Client: The site on this bacterial DNA polymerase beta protein mixes lysines and arginine with aspartates, alongside a few aromatic rings. How does an antibody Fv suit a surface where a charge that attracts one residue may repel its neighbor?

The target sequence, possibly a single domain, is: MIRLNSAQQNKLKKAGVIALFLFGSKALGVDGPLSDTDIAILLDKKVPEDQIFRKSVDYEYFISNLFPKIKDIEVTLLNNAPIGLQTTILREGKLLFCADYQKLADFREKTIILACDLLPFIQYHQQNFLNRFYANTT

The starting Fv, numbered sequentially along each chain, is: VH: QVQLQESGPGLVKPSETLSLTCAVSGYSIEDFQSVGWIRQPPGKGLEWIGSIDVLDIIRYNPSLKSRVTISVDTSKNQFSLKLSSVTAADTAVYYCAGSVDSPSSFYNWGQGTLVTVSS VL: QSVLTQPPSVSAAPGQKVTISCSGSSSNIGGSSFSWYQQLPGTAPKRLIYDNNKSSSGIPDRFSGSKSGTSATLGITGLQTGDEADYYCGTYDSSRIYVFGGGTKLEIK

Computed backbone of the complex, before any changes:
Amino acid sequence: MIRLNSAQQNKLKKAGVIALFLFGSKALGVDGPLSDTDIAILLDKKVPEDQIFRKSVDYEYFISNLFPKIKDIEVTLLNNAPIGLQTTILREGKLLFCADYQKLADFREKTIILACDLLPFIQYHQQNFLNRFYANTT
Amino acid sequence: QVQLQESGPGLVKPSETLSLTCAVSGYSIEDFQSVGWIRQPPGKGLEWIGSIDVLDIIRYNPSLKSRVTISVDTSKNQFSLKLSSVTAADTAVYYCAGSVDSPSSFYNWGQGTLVTVSS
Amino acid sequence: QSVLTQPPSVSAAPGQKVTISCSGSSSNIGGSSFSWYQQLPGTAPKRLIYDNNKSSSGIPDRFSGSKSGTSATLGITGLQTGDEADYYCGTYDSSRIYVFGGGTKLEIK
């Protein structure tokens, strides 16, 4: 379990991080020796579209220095992630840090509402994939 | 009230190192979104020298990158500029600046200090 | 040469309105967060506008900013003689290097 000391928590707050999640193979316990450590961060402010890549690189540098014993960290900006990934991280990710539980709750609520609006579209495409798969194997 | 104040020699000889310090009062330097240095040659426009942000990422103007170092001393609530191998072209008013509210602009400015490079 | 192009000067009478343009290029400008700075004669620059259209604290509403693509515009209404100054736009480029425009001298005649 990753645990943060007060200095690490303070640096995260000053960097505008509302919440920090571990997700992917390490969060699910199916990681191998070469697996990356997937970290998602919820920021106080959403990053403009044209800055996402550069901000991701900047936060990877920051998080890597904050946890020097963790190798191969990859950072996802949760605010800007596709809705499917947002719901997966919120459902399956391990919460490592939270600066503002109300803002996290607001984000969870907004994400659930948007995901429910898209559920019929998601189910339709999932069923079409399965139908094509089974048609090919029958 | 947040105040920034430049200090350092006003006259520097060619080939030497220009060294300036910005003292911050009324606010902790650790709480700035960014701090940095801008210069203005007499009668000319503003030129960004470099900055350091809250993520400790340092960026420098590519035209100066080989000669410039910016550093922060949180214990003194100060940040510094060093520019090596100066020439007359480095004569300018030097401003320290930062932003408490936005990482993409400079809200807080010092008054500026003229540094002349001359024999 | 500056990556951000501003007209060298503009002029207008007191009470009038002016706009100052700041033109970038999509190949060099990656950020969409323009700022505007006023520099009165003999003083340090003062930020008027940040994040394209947000006013700094204490800045009158007659100063406004807008952005379209890689270009930005500063609008000043109800011009006063105290507005005579140099005006600079600024933003980060695609490589996270901060760039100022060449500056625009506003003359009140």
């Amino acid at each position: 379990m990753i645990r943060l000391n007060s200095a690490q928590q303070n640096k995260l707050k000053k960097a505008g991080v509302i919440a920090l999640f571990l997700f992917g193979s390490k969060a699910l316990g199916v990681d191998g020796p070469l697996s990356d450590t997937d970290i998602a961060i919820l920021l106080d402010k959403k990053v403009p579209e044209d800055q996402i890549f550069r901000k991701s690189v900047d936060y990877e540098y920051f998080i890597s220095n904050l946890f020097p014993k963790i190798k191969d960290i990859e950072v996802t900006l949760l605010n800007n992630a596709p809705i499917g990934l947002q719901t997966t991280i919120l459902r399956e990710g391990k919460l490592l840090f939270c600066a503002d539980y109300q803002k996290l709750a607001d984000f969870r609520e907004k994400t659930i509402i948007l995901a429910c609006d898209l559920l019929p579209f998601i189910q339709y495409h999932q069923q079409n994939f399965l139908n094509r798969f089974y048609a090919n194997t029958t | 009230q947040v105040q920034l104040q430049e200090s350092g020699p006003g006259l520097v000889k060619p080939s030497e190192t220009l060294s300036l310090t910005c003292a911050v009062s009324g606010y902790s330097i650790e709480d700035f979104q960014s701090v940095g240095w801008i210069r203005q040659p007499p009668g000319k426009g503003l030129e960004w020298i470099g900055s350091i942000d809250v993520l400790d990422i340092i960026r420098y103007n590519p035209s100066l990158k080989s000669r410039v170092t910016i550093s922060v001393d949180t214990s003194k609530n100060q940040f510094s500029l060093k520019l090596s191998s100066v020439t007359a072209a480095d004569t300018a008013v030097y401003y320290c600046a930062g932003s408490v509210d936005s990482p993409s602009s400079f809200y807080n400015w010092g008054q500026g200090t003229l540094v002349t490079v001359s024999s | 040469q500056s990556v951000l192009t501003q007209p060298p000067s503009v002029s207008a009478a007191p009470g009038q309105k002016v706009t100052i343009s700041c033109s970038g290029s999509s190949s060099n400008i990656g950020g969409s967060s323009f700022s505007w700075y006023q520099q009165l004669p003999g003083t340090a620059p003062k930020r008027l506008i940040y994040d394209n259209n947000k006013s700094s604290s204490g800045i009158p509403d007659r100063f406004s900013g807008s952005k379209s693509g890689t270009s930005a515009t500063l609008g000043i209404t109800g011009l006063q003689t105290g507005d005579e100054a140099d005006y600079y736009c600024g933003t980060y480029d695609s490589s996270r290097i901060y760039v100022f425009g060449g500056g625009t001298k506003l003359e009140i005649k």

Consultant: Placement matters as much as sign, since a charge needs a partner within reach to repay the cost of shedding water. All structures and binding effects here are computed, not measured. The starting Fv, our initial baseline, has no reliable modelled pose.

Client: What happens with heavy D56→N, in CDR-H2, and light G30→D, in CDR-L1?

Consultant: The pair gives a predicted loss. One swap removes a negative charge, and the other puts one in place of a flexible glycine. Neither version docks convincingly, so contacts cannot explain the result.

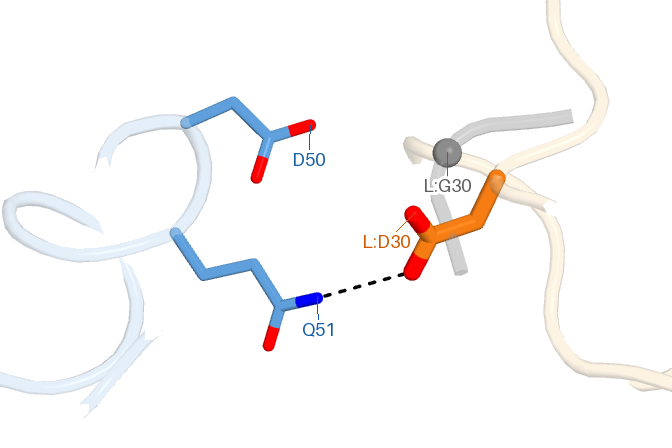
Light G30→D near target D50 and Q51, with the old binder overlaid on the new pose, the old side chain gray, the new one orange and target residues blue. The close-ups each come from a single predicted structure, whose polar contacts are dashed; some don't hold up in repeat predictions, and the text doesn't count them.

Client: And heavy S102→R alone, in CDR-H3?

Consultant: It is inferior by the score. A small hydroxyl gives way to a long, positive side chain, but the pose remains uncertain and no partner can be assigned. The baseline stays.

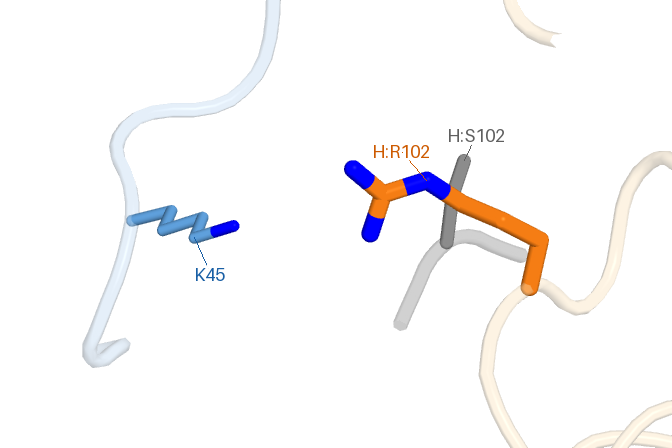
Heavy S102→R with target K45.

Client: How about light S32→D, in CDR-L1, with light S95→I, in CDR-L3?

Consultant: This design is a better predicted binder and becomes the baseline. A credible pose appears, in which light D32 grazes target Q51 and light I95 grazes target R54, both on a helix. Such faint contacts explain little, and neither swap can be credited separately.

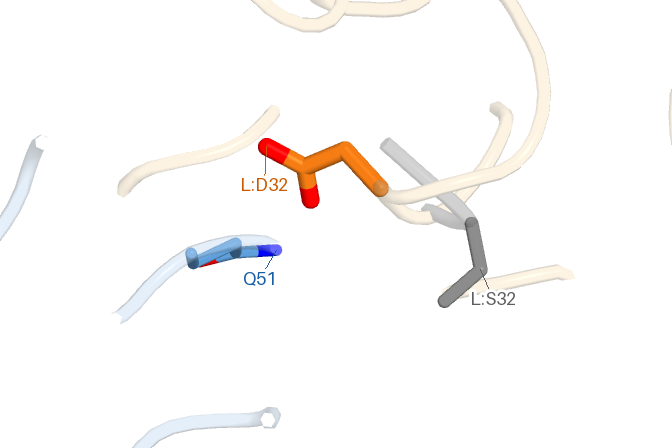
Light S32→D beside target Q51, with the old binder overlaid on the new pose.

Client: What does light S94→K do in CDR-L3?

Consultant: It brings a predicted loss. The serine's backbone hydrogen-bonds to target R54, whereas with lysine the pose becomes unreliable. A positive charge so near that arginine may be unwelcome, or the longer side chain may simply fit badly.

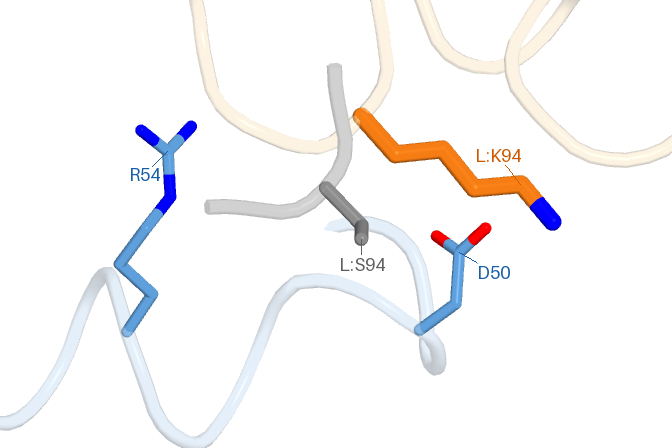
Light S94→K with target D50 and R54.

Client: Suppose heavy S102→R is paired with light G30→R.

Consultant: That is a much poorer predicted binder. Neither original residue holds a steady contact, and with both arginines the Fv no longer settles into a dependable pose. The contacts do not reveal which swap is responsible, and neither is kept.

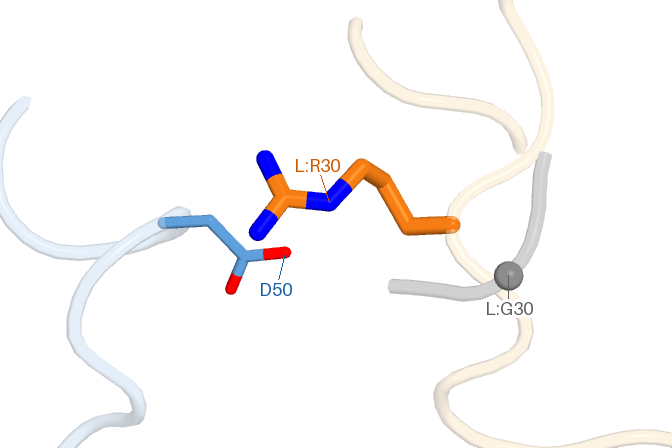
Light G30→R near target D50, with the variant placed on the earlier design's pose.

Client: What about heavy S102→R with heavy P103→S and light S33→Y?

Consultant: The predicted gain is large, and all three carry forward. None of the old residues has a lasting contact. Now heavy R102 forms a salt bridge with target D44 and a backbone hydrogen bond to target K45, both in a loop. Heavy S103 brushes target K45, while light Y33, in CDR-L1, lightly touches target K45, K46 and P48.

Elsewhere, heavy Q33 gains a hydrogen bond to the backbone of target K14, and light D51 pairs with target K45, although heavy L55 leaves target A15. Since the same arginine appears in losing designs, context seems to matter. Removing the neighboring proline may let CDR-H3 present it to the aspartate, but no design isolates that effect.

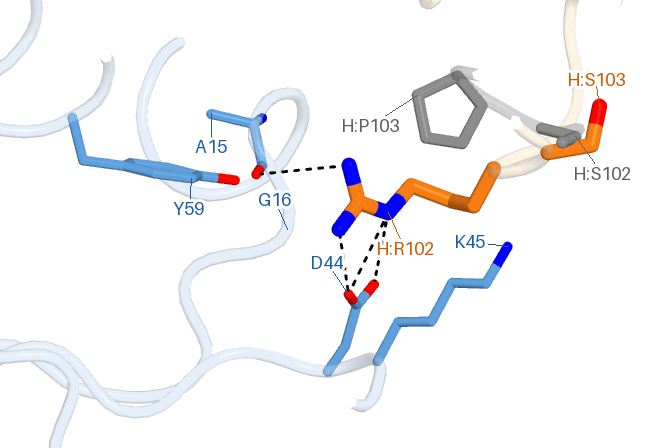
Heavy S102→R and P103→S near target A15, G16, D44, K45 and Y59, with the old binder overlaid on the new pose.

Client: How does heavy R102→D fare with light N28→D, in CDR-L1?

Consultant: It is far inferior by the score. The salt bridge to target D44 and the backbone bond to target K45 disappear, leaving heavy D102 just skimming that lysine. Light position 28 makes no stable contact either way, and heavy L55 replaces heavy V54 against target A15. The likely cost is trading the partner of target D44 for a shorter residue of like charge, though the light swap may contribute.

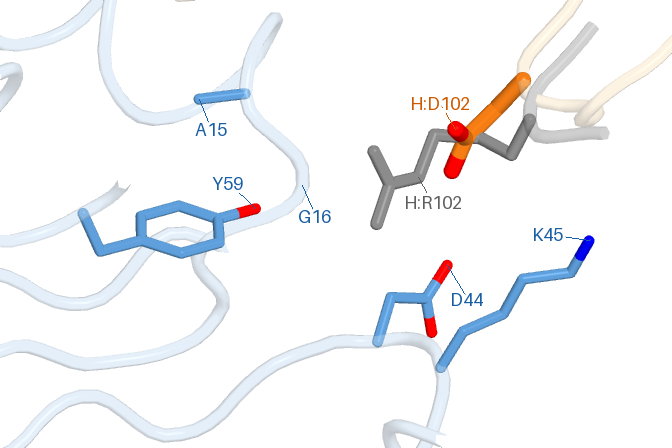
Heavy R102→D with target A15, G16, D44, K45 and Y59.

Client: And light G30→R by itself?

Consultant: Predicted binding is essentially unchanged, so the baseline keeps its glycine. The arginine rests against target D50, where glycine has no steady contact, but forms no salt bridge. Light Y33 gains a hydrogen bond to the backbone of target K46, and light D32 meets target P48 while nearing the like charge of target D50. Light R96 moves off target R54 and away from target K55. These shifts may roughly cancel.

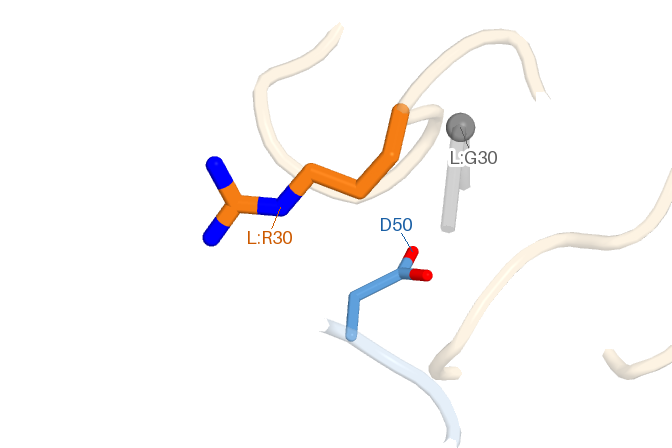
Light G30→R beside target D50.

Client: What comes of heavy Q33→Y, in CDR-H1, with heavy R102→A?

Consultant: A large predicted loss follows. Glutamine's hydrogen bond to the backbone of target K14 becomes mere packing by tyrosine, and alanine keeps neither of the arginine's links to target D44 and K45. Heavy D31 also loses its salt bridge to target K14. Heavy E30 and F32 gain backbone hydrogen bonds to that lysine, apparently without making up the difference. With polar contacts lost at both positions, either swap could be costly.

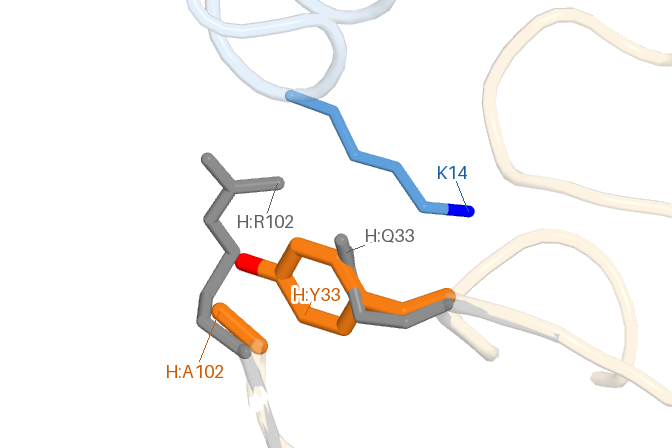
Heavy R102→A and Q33→Y with target K14, the old binder overlaid on the new pose.

Client: And heavy R102→G together with light D32→T?

Consultant: This is a far poorer predicted binder, with no trustworthy pose. In the baseline, heavy R102 holds the target's D44 loop and light D32 lies against target Q51. Glycine cannot make the salt bridge and may loosen CDR-H3. That fits the other replacements of this arginine, although each comes with a second swap.

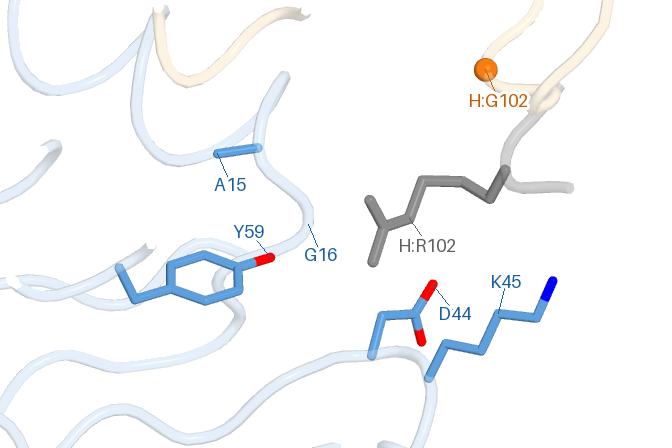
Heavy R102→G with target A15, G16, D44, K45 and Y59.

Client: What about heavy Y107→D, in CDR-H3?

Consultant: It is superior by the score and joins the baseline. Neither tyrosine nor aspartate makes a steady target contact, so the contacts offer no explanation. An effect on loop shape or overall charge is conceivable, but unproven.

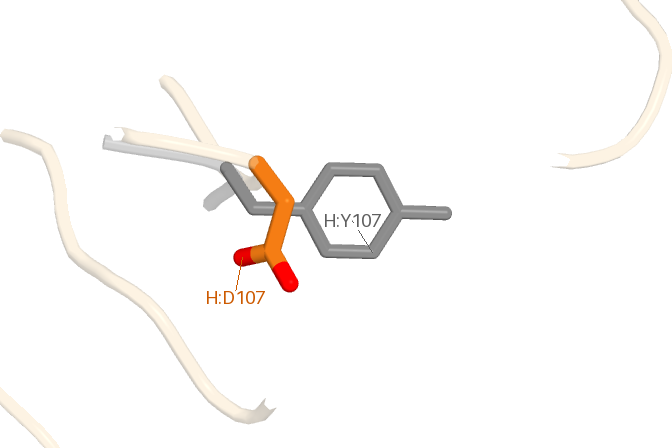
Heavy Y107→D, with no target residue close enough to be drawn.

Client: How do heavy R59→K, light Y33→D and light R96→F do together?

Consultant: They produce a predicted loss. In CDR-H2, lysine keeps the salt bridge to target D58 and avoids the arginine's closeness to target R54. Light D33, however, only grazes target K45, where tyrosine packs against both it and target P48. In CDR-L3, phenylalanine lies against target Q51 and K55, removing a like-charge encounter with K55 but giving up the arginine's hydrogen bond to Q51 and its packing on target R54.

Light D93 also loses its backbone bond to target Q51, while light G31 and D32 gain hydrogen bonds to target D50 and Q51, respectively. Relieving apparent repulsion seems not to repay the lost contacts.

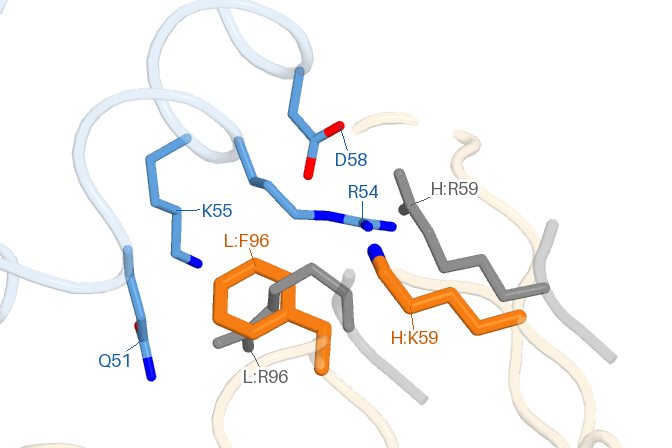
Light R96→F and heavy R59→K with target Q51, R54, K55 and D58.

Client: What happens with heavy R59→E and light S94→E?

Consultant: The design is far inferior by the score. Heavy E59 loses the salt bridge to target D58 and finds no other partner. Light S94 only brushes target D50, Q51 and R54, whereas glutamate presses on the like-charged D50. Light R96 now pairs with target D58, but both it and light D93 lose their hydrogen bonds to target Q51. Both new acids look poorly matched to the target's aspartates.

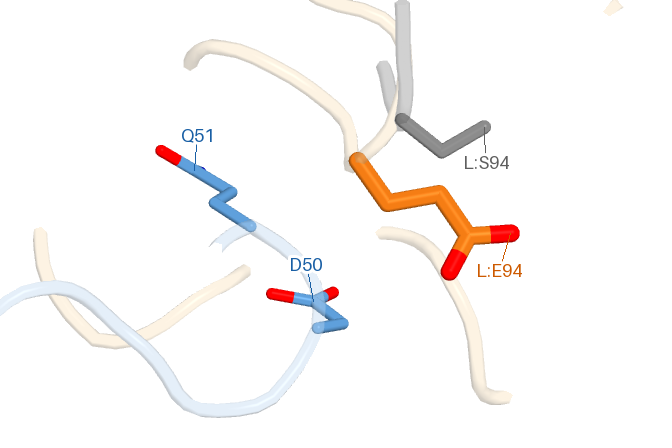
Light S94→E beside target D50 and Q51.

Client: And light D93→E with light I95→L, both in CDR-L3?

Consultant: The predicted loss is large, conservative as the swaps look. Leucine packs on target R54 more fully than isoleucine, but light E93 lacks the aspartate's backbone hydrogen bond to target Q51. Light D32 also loses its packing on Q51, and light Y33 on target K45. Small changes in length and branching may displace the light-chain loops together.

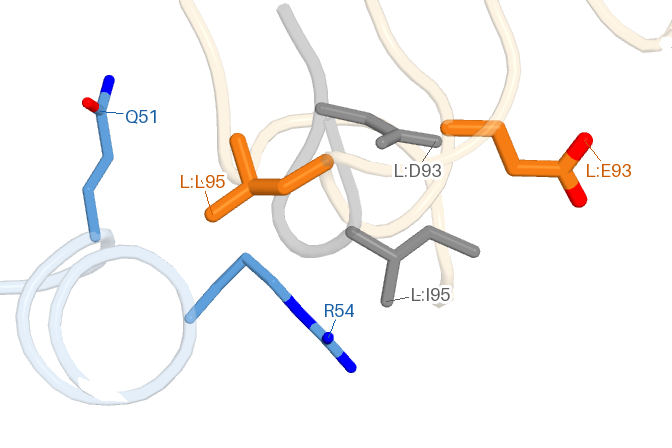
Light I95→L and D93→E with target Q51 and R54.

Client: Which design is best overall?

Consultant: The one carrying heavy S102→R, P103→S and Y107→D with light S32→D, S33→Y and S95→I. It is a far better predicted binder than the start and has a confidently modelled interface.

Its sequence is: VH: QVQLQESGPGLVKPSETLSLTCAVSGYSIEDFQSVGWIRQPPGKGLEWIGSIDVLDIIRYNPSLKSRVTISVDTSKNQFSLKLSSVTAADTAVYYCAGSVDRSSSFDNWGQGTLVTVSS VL: QSVLTQPPSVSAAPGQKVTISCSGSSSNIGGDYFSWYQQLPGTAPKRLIYDNNKSSSGIPDRFSGSKSGTSATLGITGLQTGDEADYYCGTYDSIRIYVFGGGTKLEIK

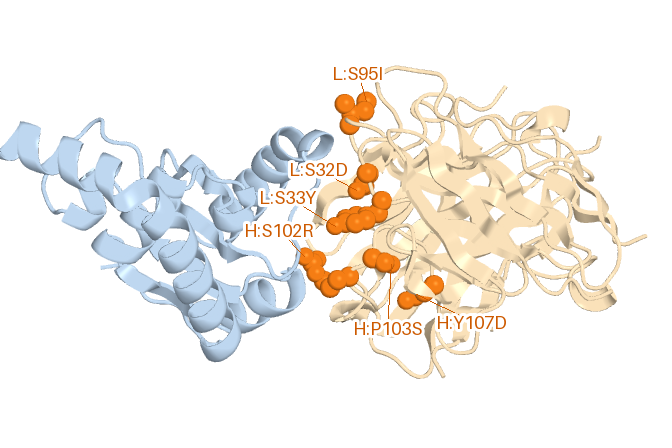
The whole final complex, with the target pale blue, the binder pale orange and side chains that differ from the start shown as orange spheres.

Client: So what does this target want from a binder?

Consultant: The predictions favor charges matched residue by residue. At the target's loop, that means arginine at heavy 102 for D44, in the company of heavy S103, an acid at light 51 for K45, and an aromatic ring at light 33 against K45 and P48. On the helix, target D58 takes a positive side chain at heavy 59, while target Q51 is held by light D32, D93 and R96. Heavy D31 and Q33 supply an acid and an amide for target K14.

Hydrophobic heavy V54, L55 and I57 cover target A15, Y59, Y61 and F62, though no swap tests them. Aspartate is also favored at heavy 107, for unclear reasons.

The predictions discourage acids at heavy 59 or 102, small replacements for heavy R102, either lysine or glutamate at light 94, and disturbing CDR-L3 around target Q51. Most of those lessons come from combined swaps, so they support the arrangement more firmly than any single residue.